# A nanobody against a Streptomyces anti-sigma factor antagonist

The target is an anti-sigma factor antagonist from Streptomyces.

Target sequence: MDGEMAVRQEHGALVVAATGPLDIDNVAPLGETLQKAAEDGVARVVVDLSAVTFADSSTVNVLIQAHDALGPALRLAAPSAVLARLFTLTGLDTVLPLYESVAEALDAEPPAPLGAEDGEREG

Starting nanobody, numbered sequentially along the chain: QLQLVESGGGLVQAGGSLRLSCTASGSAFLMGWFRQGPGKEREFVAVIITGAGSTYYVDSVKGRFTISRDNAKNTLYLQMNSLKSEDTAVYYCAAVTSPYRKLNEYWGKGTRVTVSS

Here is the predicted structure of the unmutated complex.
């Protein structure tokens, strides 16, 4: 129940869904899955955040690391109100590729590289 | 109640450096810097996550700014190098705590940085 994670493939994308409150005791599988996807060069990775009811620094760190590793391949879908507030408090809502739903994230064209300056276009 | 007090702002020439400080009255799992330039919305600059120690920066300052923390002094720093006129802003320190899985946010009053050409 708490901290559960499900992984599936859908339309050529890897969809990773997390459930419940996330903290240091249960976030590691999410981080490991996203890092493995980066190592394997997966072109589209959608993290379904709709069932995540709480997150702290451990989840924020995992998502930052995933963004750095996956770059435009990473898509974050359906953040709960708690997560959306945390993204605002950290400023990550201006950097992370957020979508309102999993369906939208699956159908979207690859996002443009974040940031206006030449440099960190690939994560 | 967490209190945040910023210091270190001032006038500096383009290409110059400044170091901002923010002293916190207690611990937070996340601390960071935001800035608000003239006529602009407040924007994220940098964050450090205390538990994991990871840092992240907005792309426009990456490579020029370094966030760090002295945990013994509960003090957050922002080393700003190679300053540009577009870095002119009021810089705010922010912190987040999560007692009992409730998010509490705290903000400082801000310190002004002016970069002259």
């Amino acid at each position: 129940m708490d901290g559960e994670m499900a992984v599936r493939q859908e339309h050529g994308a890897l969809v990773v869904a997390a459930t419940g409150p996330l903290d240091i005791d249960n976030v590691a599988p999410l981080g490991e899955t996203l890092q493995k996807a980066a190592e394997d060069g997966v072109a589209r990775v959608v993290v379904d955040l709709s069932a995540v009811t709480f997150a702290d620094s451990s989840t924020v760190n995992v998502l930052i690391q995933a963004h750095d590793a996956l770059g435009p391949a990473l898509r974050l879908a359906a953040p709960s109100a708690v997560l959306a507030r945390l993204f605002t408090l950290t400023g990550l809502d201006t950097v992370l590729p957020l979508y309102e739903s999993v369906a939208e994230a699956l159908d979207a064209e690859p996002p443009a590289p974040l940031g206006a300056e030449d440099g960190e276009r690939e994560g | 109640q967490l209190q945040l007090v910023e210091s270190g702002g001032g006038l500096v020439q383009a290409g110059g450096s400044l170091r901002l400080s923010c002293t916190a009255s207690g611990s937070a799992f996340l601390m960071g810097w935001f800035r608000q330039g003239p006529g602009k919305e407040r924007e994220f600059v940098a964050v450090i996550i205390t538990g994991a120690g990871s840092t992240y920066y907005v792309d426009s300052v990456k490579g020029r700014f370094t966030i760090s923390r002295d945990n013994a002094k509960n003090t957050l720093y922002l080393q700003m190098n190679s300053l540009k006129s577009e870095d002119t802003a009021v810089y705010y320190c922010a912190a987040v705590t999560s007692p009992y899985r409730k998010l509490n946010e705290y903000w400082g009053k801000g310190t002004r940085v002016t970069v002259s050409s």

All structures and binding outcomes here are predictions, with no experimental measurements behind them.

## Around target F54, D56 and S57

Q: Step 1 mutates binder F to M at position 29, in a starting design with no reliable pose. Is binding preserved?

A: Predicted binding is greatly improved, and the mutation is kept. M29 packs against target D56 and S57, where a flexible chain may fit better than a rigid ring. Each later step builds on the best design so far.

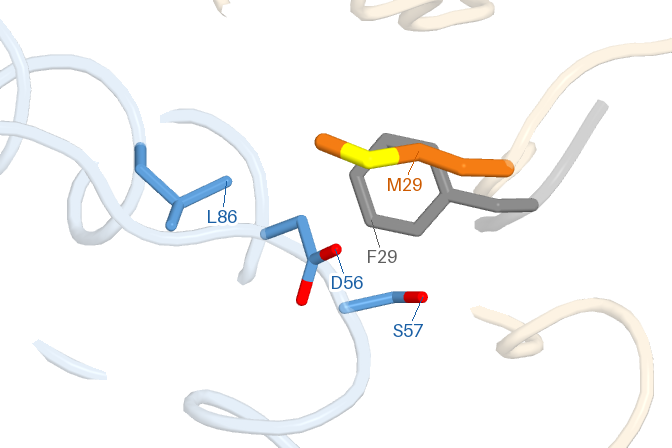
F to M at position 29, with the old side chain gray, the new one orange, and target D56, S57 and L86 blue. Only one of the repeated predictions is pictured each time, with dashes for its possible hydrogen bonds; the discussion ignores those that don't recur across predictions.

Q: Step 2 makes Y to D at position 56, R to K at 101 and L to I at 103. Binder Y56 touches target G91 and V95; R101 touches P21 and F54 and salt-bridges D23; L103 touches F54, V82 and L86. Would you expect this to help engagement?

A: No, it should hinder engagement severely. No reliable pose remains, and no single mutation can be blamed.

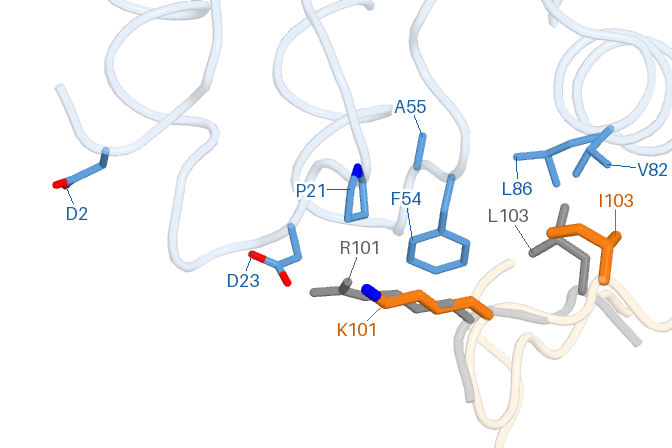
L to I at position 103 and R to K at 101, near target D23, F54 and L86.

Q: Step 3 makes S to E at position 54, R to H at 101 and L to F at 103. Binder S54 hydrogen-bonds to target N61, while the others touch F54. Would this loosen the hold?

A: Yes, the predicted hold loosens sharply, leaving no dependable pose to explain why.

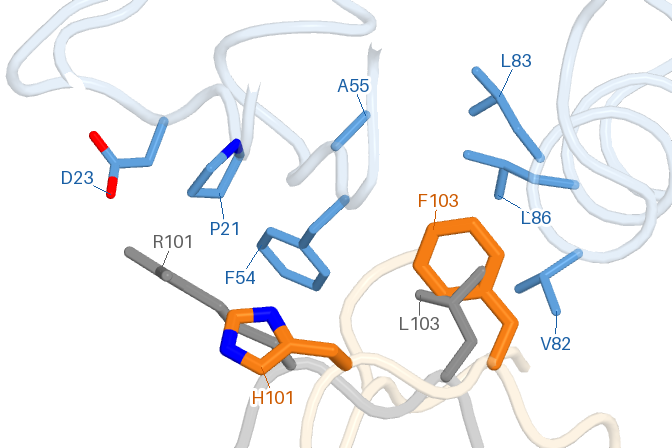
L to F at position 103 and R to H at 101, near target D23, F54 and L86.

Q: Step 4 makes R to Y at position 101, replacing the partner of target P21, D23 and F54. Does this improve or spoil binding?

A: It seems to do neither in the prediction, so R101 stays. Tyrosine keeps the packing and hydrogen-bonds to D23, perhaps partly replacing the salt bridge.

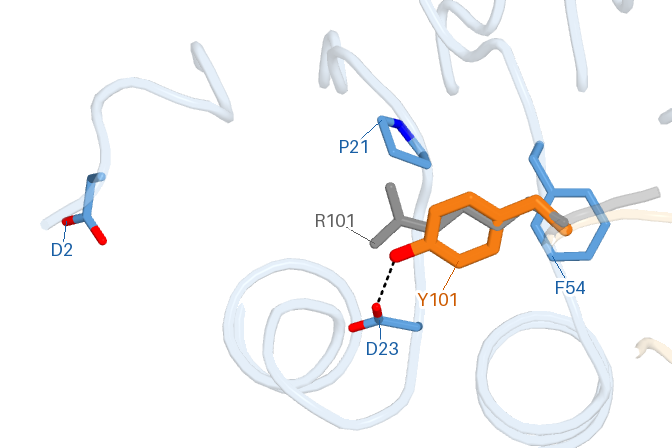
R to Y at position 101, near target P21, D23 and F54.

Q: Step 5 makes L to N at position 30, where leucine only grazes target L86 and T90. Is that bad news?

A: Yes, very bad news for predicted binding, and the pose becomes uncertain. A polar amide may be costly to bury beside target L86.

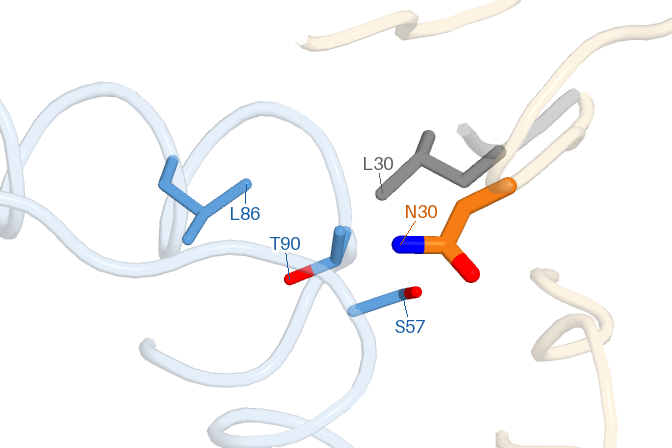
L to N at position 30, near target S57, L86 and T90.

Q: Step 6 makes S to T at position 98, which rests against target F54. Is binding preserved?

A: Yes, predicted binding is essentially preserved, and S98 stays. Threonine also touches F54, its extra methyl apparently adding little.

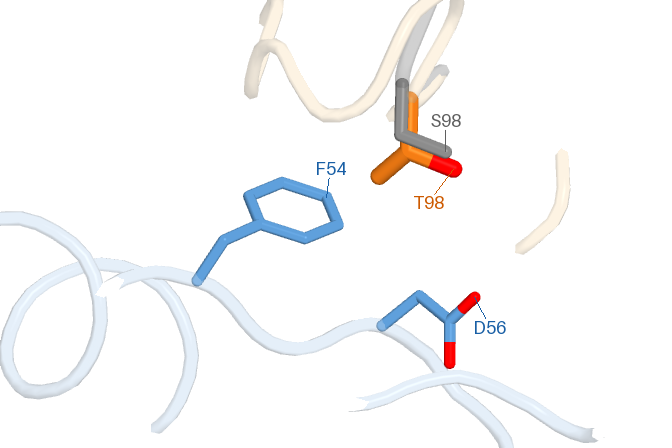
S to T at position 98, near target F54 and D56.

Q: Step 7 makes I to L at position 49, Y to F at 56 and L to H at 103. The old residues touch target S57 and V60, G91 and V95, and F54, V82 and L86, respectively. Should this help engagement?

A: No, it should hinder it greatly. The binder cannot be placed reliably, so the cause stays unresolved.

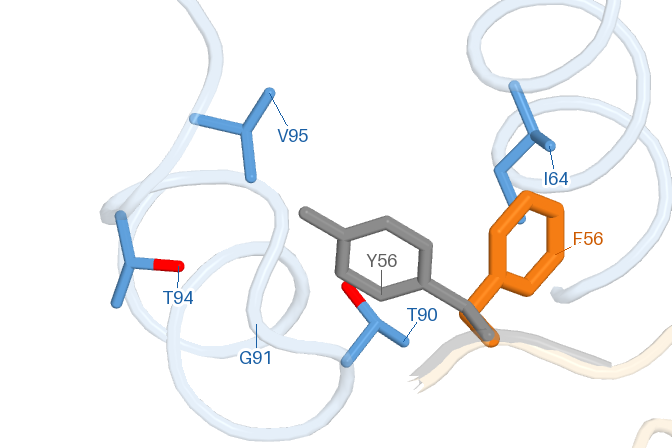
Y to F at position 56, laid onto the earlier pose near target I64, T90, G91 and V95.

Q: Step 8 makes M to V at position 29, which lies against target D56 and S57. Would this loosen the hold?

A: Yes, the modelled hold loosens. V29 reaches only S57, and binder S98 and L103 lose target F54 and V82, respectively. The branched side chain may shift how the binder sits.

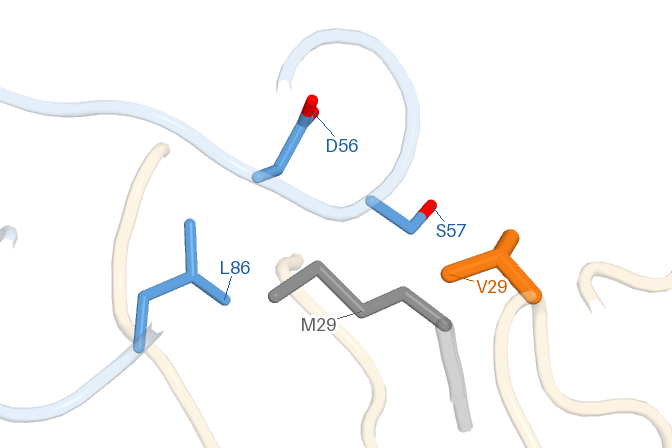
M to V at position 29, near target D56 and S57.

## The target's N61 helix and D23 loop

Q: Step 9 makes S to V at position 54, Y to D at 56 and L to I at 103. Their target partners are N61, then G91 and V95, then F54, V82 and L86. Does this improve or spoil binding?

A: It tends to spoil predicted binding. V54 trades the hydrogen bond for packing on target I64, D56 makes only glancing contacts, and I103 loses L86. Any of these could contribute.

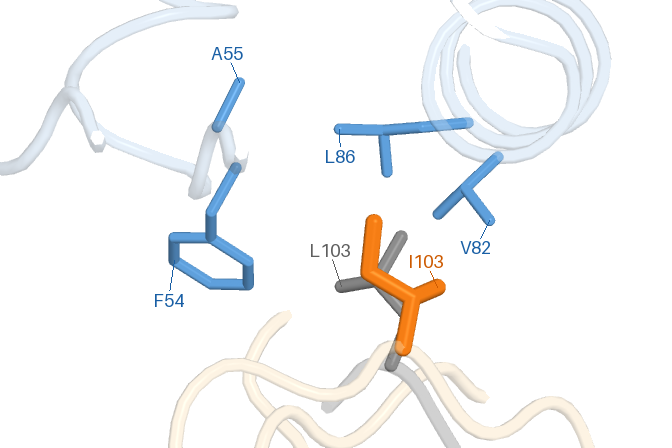
L to I at position 103, near target F54, V82 and L86.

Q: Step 10 makes A to F at position 52, where alanine scarcely reaches target N61. Is that bad news?

A: No, it is very good news for predicted binding, and F52 is kept. The ring lies against target I24, S58 and N61, probably covering surface that alanine leaves exposed. The backbone of binder L103 also gains a hydrogen bond to target R85.

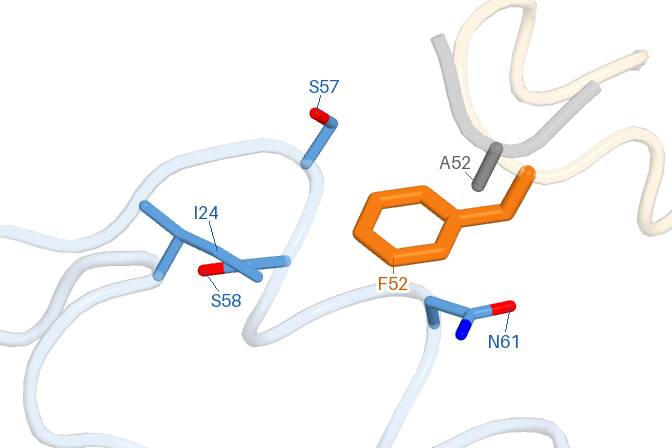
A to F at position 52, near target I24, S58 and N61.

Q: Step 11 repeats R to Y at position 101, which still touches target P21 and F54 and salt-bridges D23. Is binding preserved?

A: No, predicted binding is reduced. Tyrosine again keeps the packing and substitutes a hydrogen bond. The salt bridge may matter more here than in step 4.

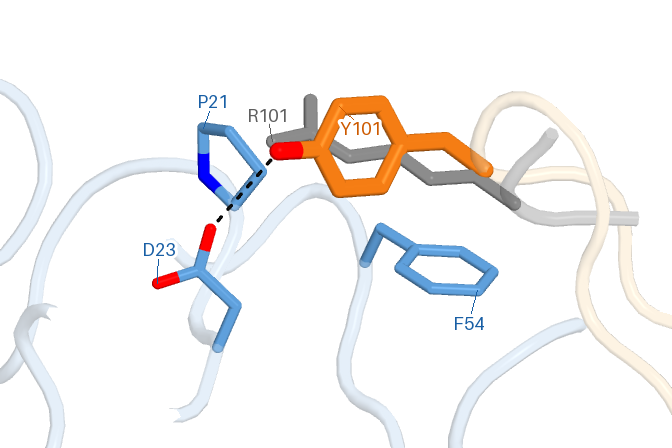
R to Y at position 101, near target P21, D23 and F54.

Q: Step 12 combines that same R to Y at position 101 with M to D at 29 and T to I at 50. Binder M29 touches target D56 and S57, while T50 has no lasting contact. Should this help engagement?

A: Yes, it should help, and all three are kept. D29 only brushes target S57, I50 has no stable partner, and Y101 packs against P21, F54 and D23, hydrogen-bonding to the last. Binder L30 gains target V60. Since Y101 alone does worse, the gain presumably needs one or both companions, though the contacts hardly explain it.

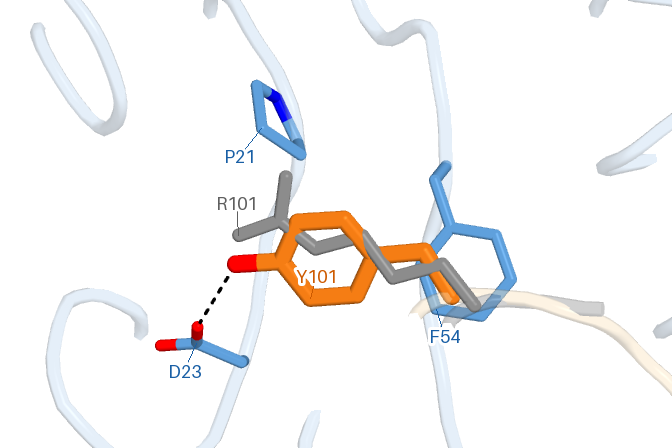
R to Y at position 101, beside target P21, D23 and F54.

Q: Step 13 makes I to G at position 49, which sits against target V60 and N61. Would this loosen the hold?

A: Yes, the predicted hold loosens greatly. Glycine makes no stable contact, and binder Y56 and L103 lose hydrogen bonds to target T90 and R85. Hydrophobic bulk here probably steadies the wider interface.

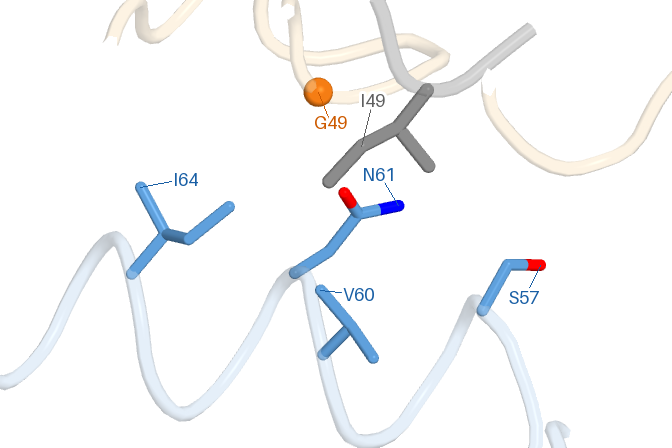
I to G at position 49, near target V60 and N61.

Q: Step 14 makes F to D at position 52, which covers target I24, S58 and N61. Does this improve or spoil binding?

A: It spoils predicted binding badly. D52 hydrogen-bonds to N61, but binder S54 stops doing so and the ring's packing disappears. The site appears to favor a large nonpolar group.

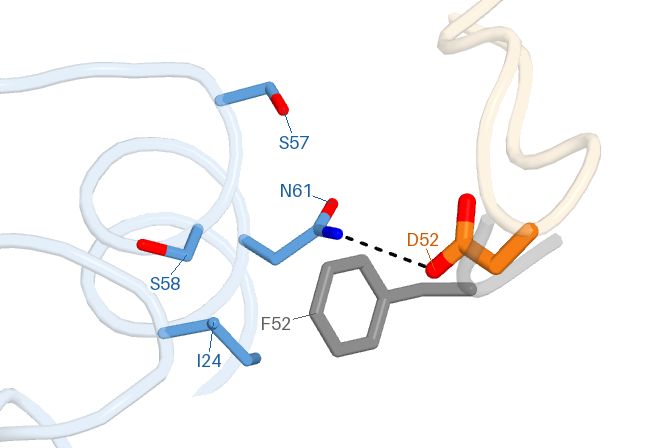
F to D at position 52, near target I24, S58 and N61.

## Across target F54, V60 and R85

Q: Step 15 makes S to T at position 54, T to V at 97 and S to I at 98. Binder S54 hydrogen-bonds to target N61, T97 has no lasting contact, and S98 skims F54 and D56. Is that bad news?

A: Neither good nor bad, by prediction, so none is kept. T54 keeps its bond and adds target I64, and I98 packs against F54 and D56. Binder Y101 loses its bond to D23, possibly offsetting these gains.

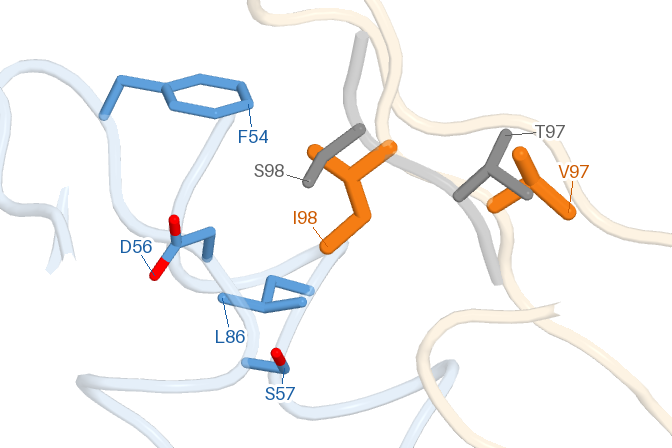
S to I at position 98 and T to V at 97, near target F54 and D56.

Q: Step 16 makes L to A at position 30, I to L at 49 and G to E at 51. Binder L30 touches target S57, V60 and T90, I49 touches V60 and N61, and G51 has no stable partner. Is binding preserved?

A: Predicted binding is preserved and improved, and all three are kept. A30 only grazes T90, L49 retains V60 and N61, and E51 finds no partner. Binder L103 trades target F54 for packing against R85 and L89. This resettling may help, but no mutation earns sole credit.

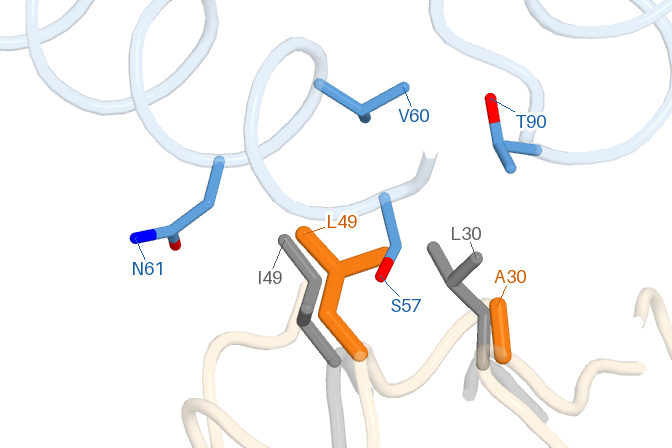
I to L at position 49 and L to A at 30, near target V60, N61 and T90.

Q: Step 17 makes L to I at position 49, S to R at 54 and N to G at 104. Binder L49 touches target V60 and N61, S54 hydrogen-bonds to N61, and N104 brushes R85. Should this help engagement?

A: No, it should hinder it severely, leaving no trustworthy pose. Arginine might crowd N61, but its effect is not isolated.

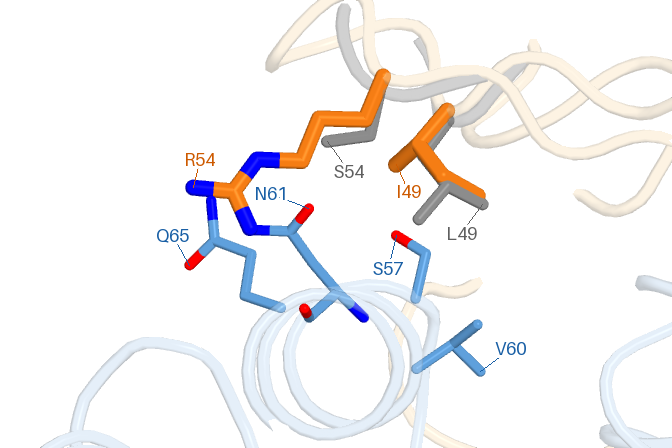
L to I at position 49 and S to R at 54, laid onto the earlier pose near target V60, N61 and Q65.

Q: Step 18 makes K to W at position 102, which just skims target F54. Would this loosen the hold?

A: No, the computed hold is about unchanged, and K102 stays. Tryptophan also only skims F54, suggesting a peripheral position.

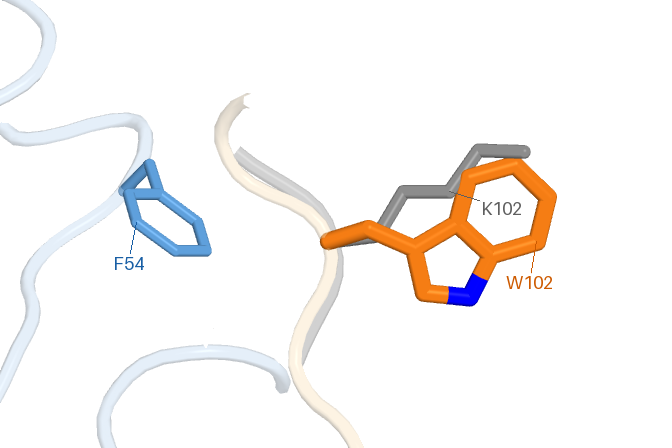
K to W at position 102, near target F54.

Q: Step 19 makes D to M at position 29, F to L at 52 and Y to R at 101. Binder D29 brushes target S57; F52 covers I24, S58 and N61; Y101 touches P21 and F54 and hydrogen-bonds to D23. Does this improve or spoil binding?

A: It tends to spoil predicted binding. M29 regains target D56 and S57, and R101 the salt bridge, but L52 touches only S57 and N61. Losing I24 and S58 may contribute, as may lost packing around target L89 to G91.

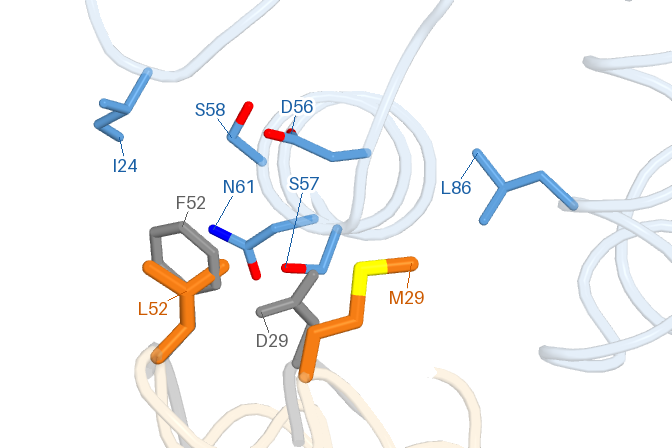
F to L at position 52 and D to M at 29, near target I24, D56, S57 and N61.

## The whole interface

The best design overall comes from step 16. It has a confident modelled interface and is predicted to bind far better than the start, carrying the new residues D29, A30, L49, I50, E51, F52 and Y101.

Final sequence: QLQLVESGGGLVQAGGSLRLSCTASGSADAMGWFRQGPGKEREFVAVILIEFGSTYYVDSVKGRFTISRDNAKNTLYLQMNSLKSEDTAVYYCAAVTSPYYKLNEYWGKGTRVTVSS

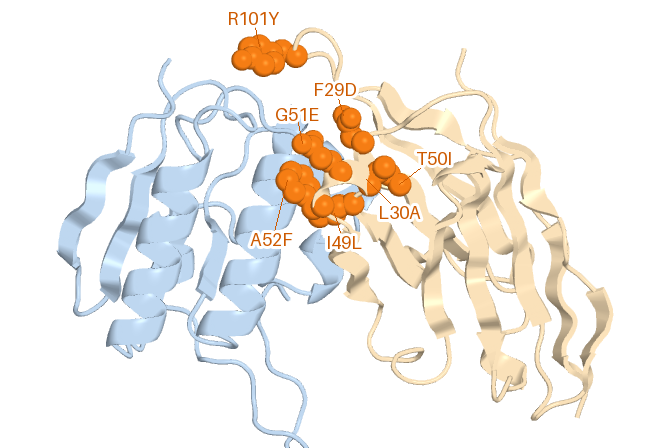
The final complex, with the target pale blue, the binder pale orange and side chains that differ from the start as orange spheres.

The predictions favor an aromatic ring at binder position 52, against target I24, S58 and N61, and a bulky aliphatic residue at 49, against V60 and N61. Position 101 suits R or Y, depending on context, to pack against target P21 and F54 while bonding to D23.

The favored design also keeps binder S54 bonded to target N61, Y56 across V60, I64 and the T90 region, and L103 against R85, L86 and L89, though none is tested alone. Binder F34, F44, V47 and V96 add packing around target L89 and T90, and E105 salt-bridges R85.

The predictions argue against F or V at binder position 29, N at 30, G at 49 and D at 52, and against changing Y56 and L103 together.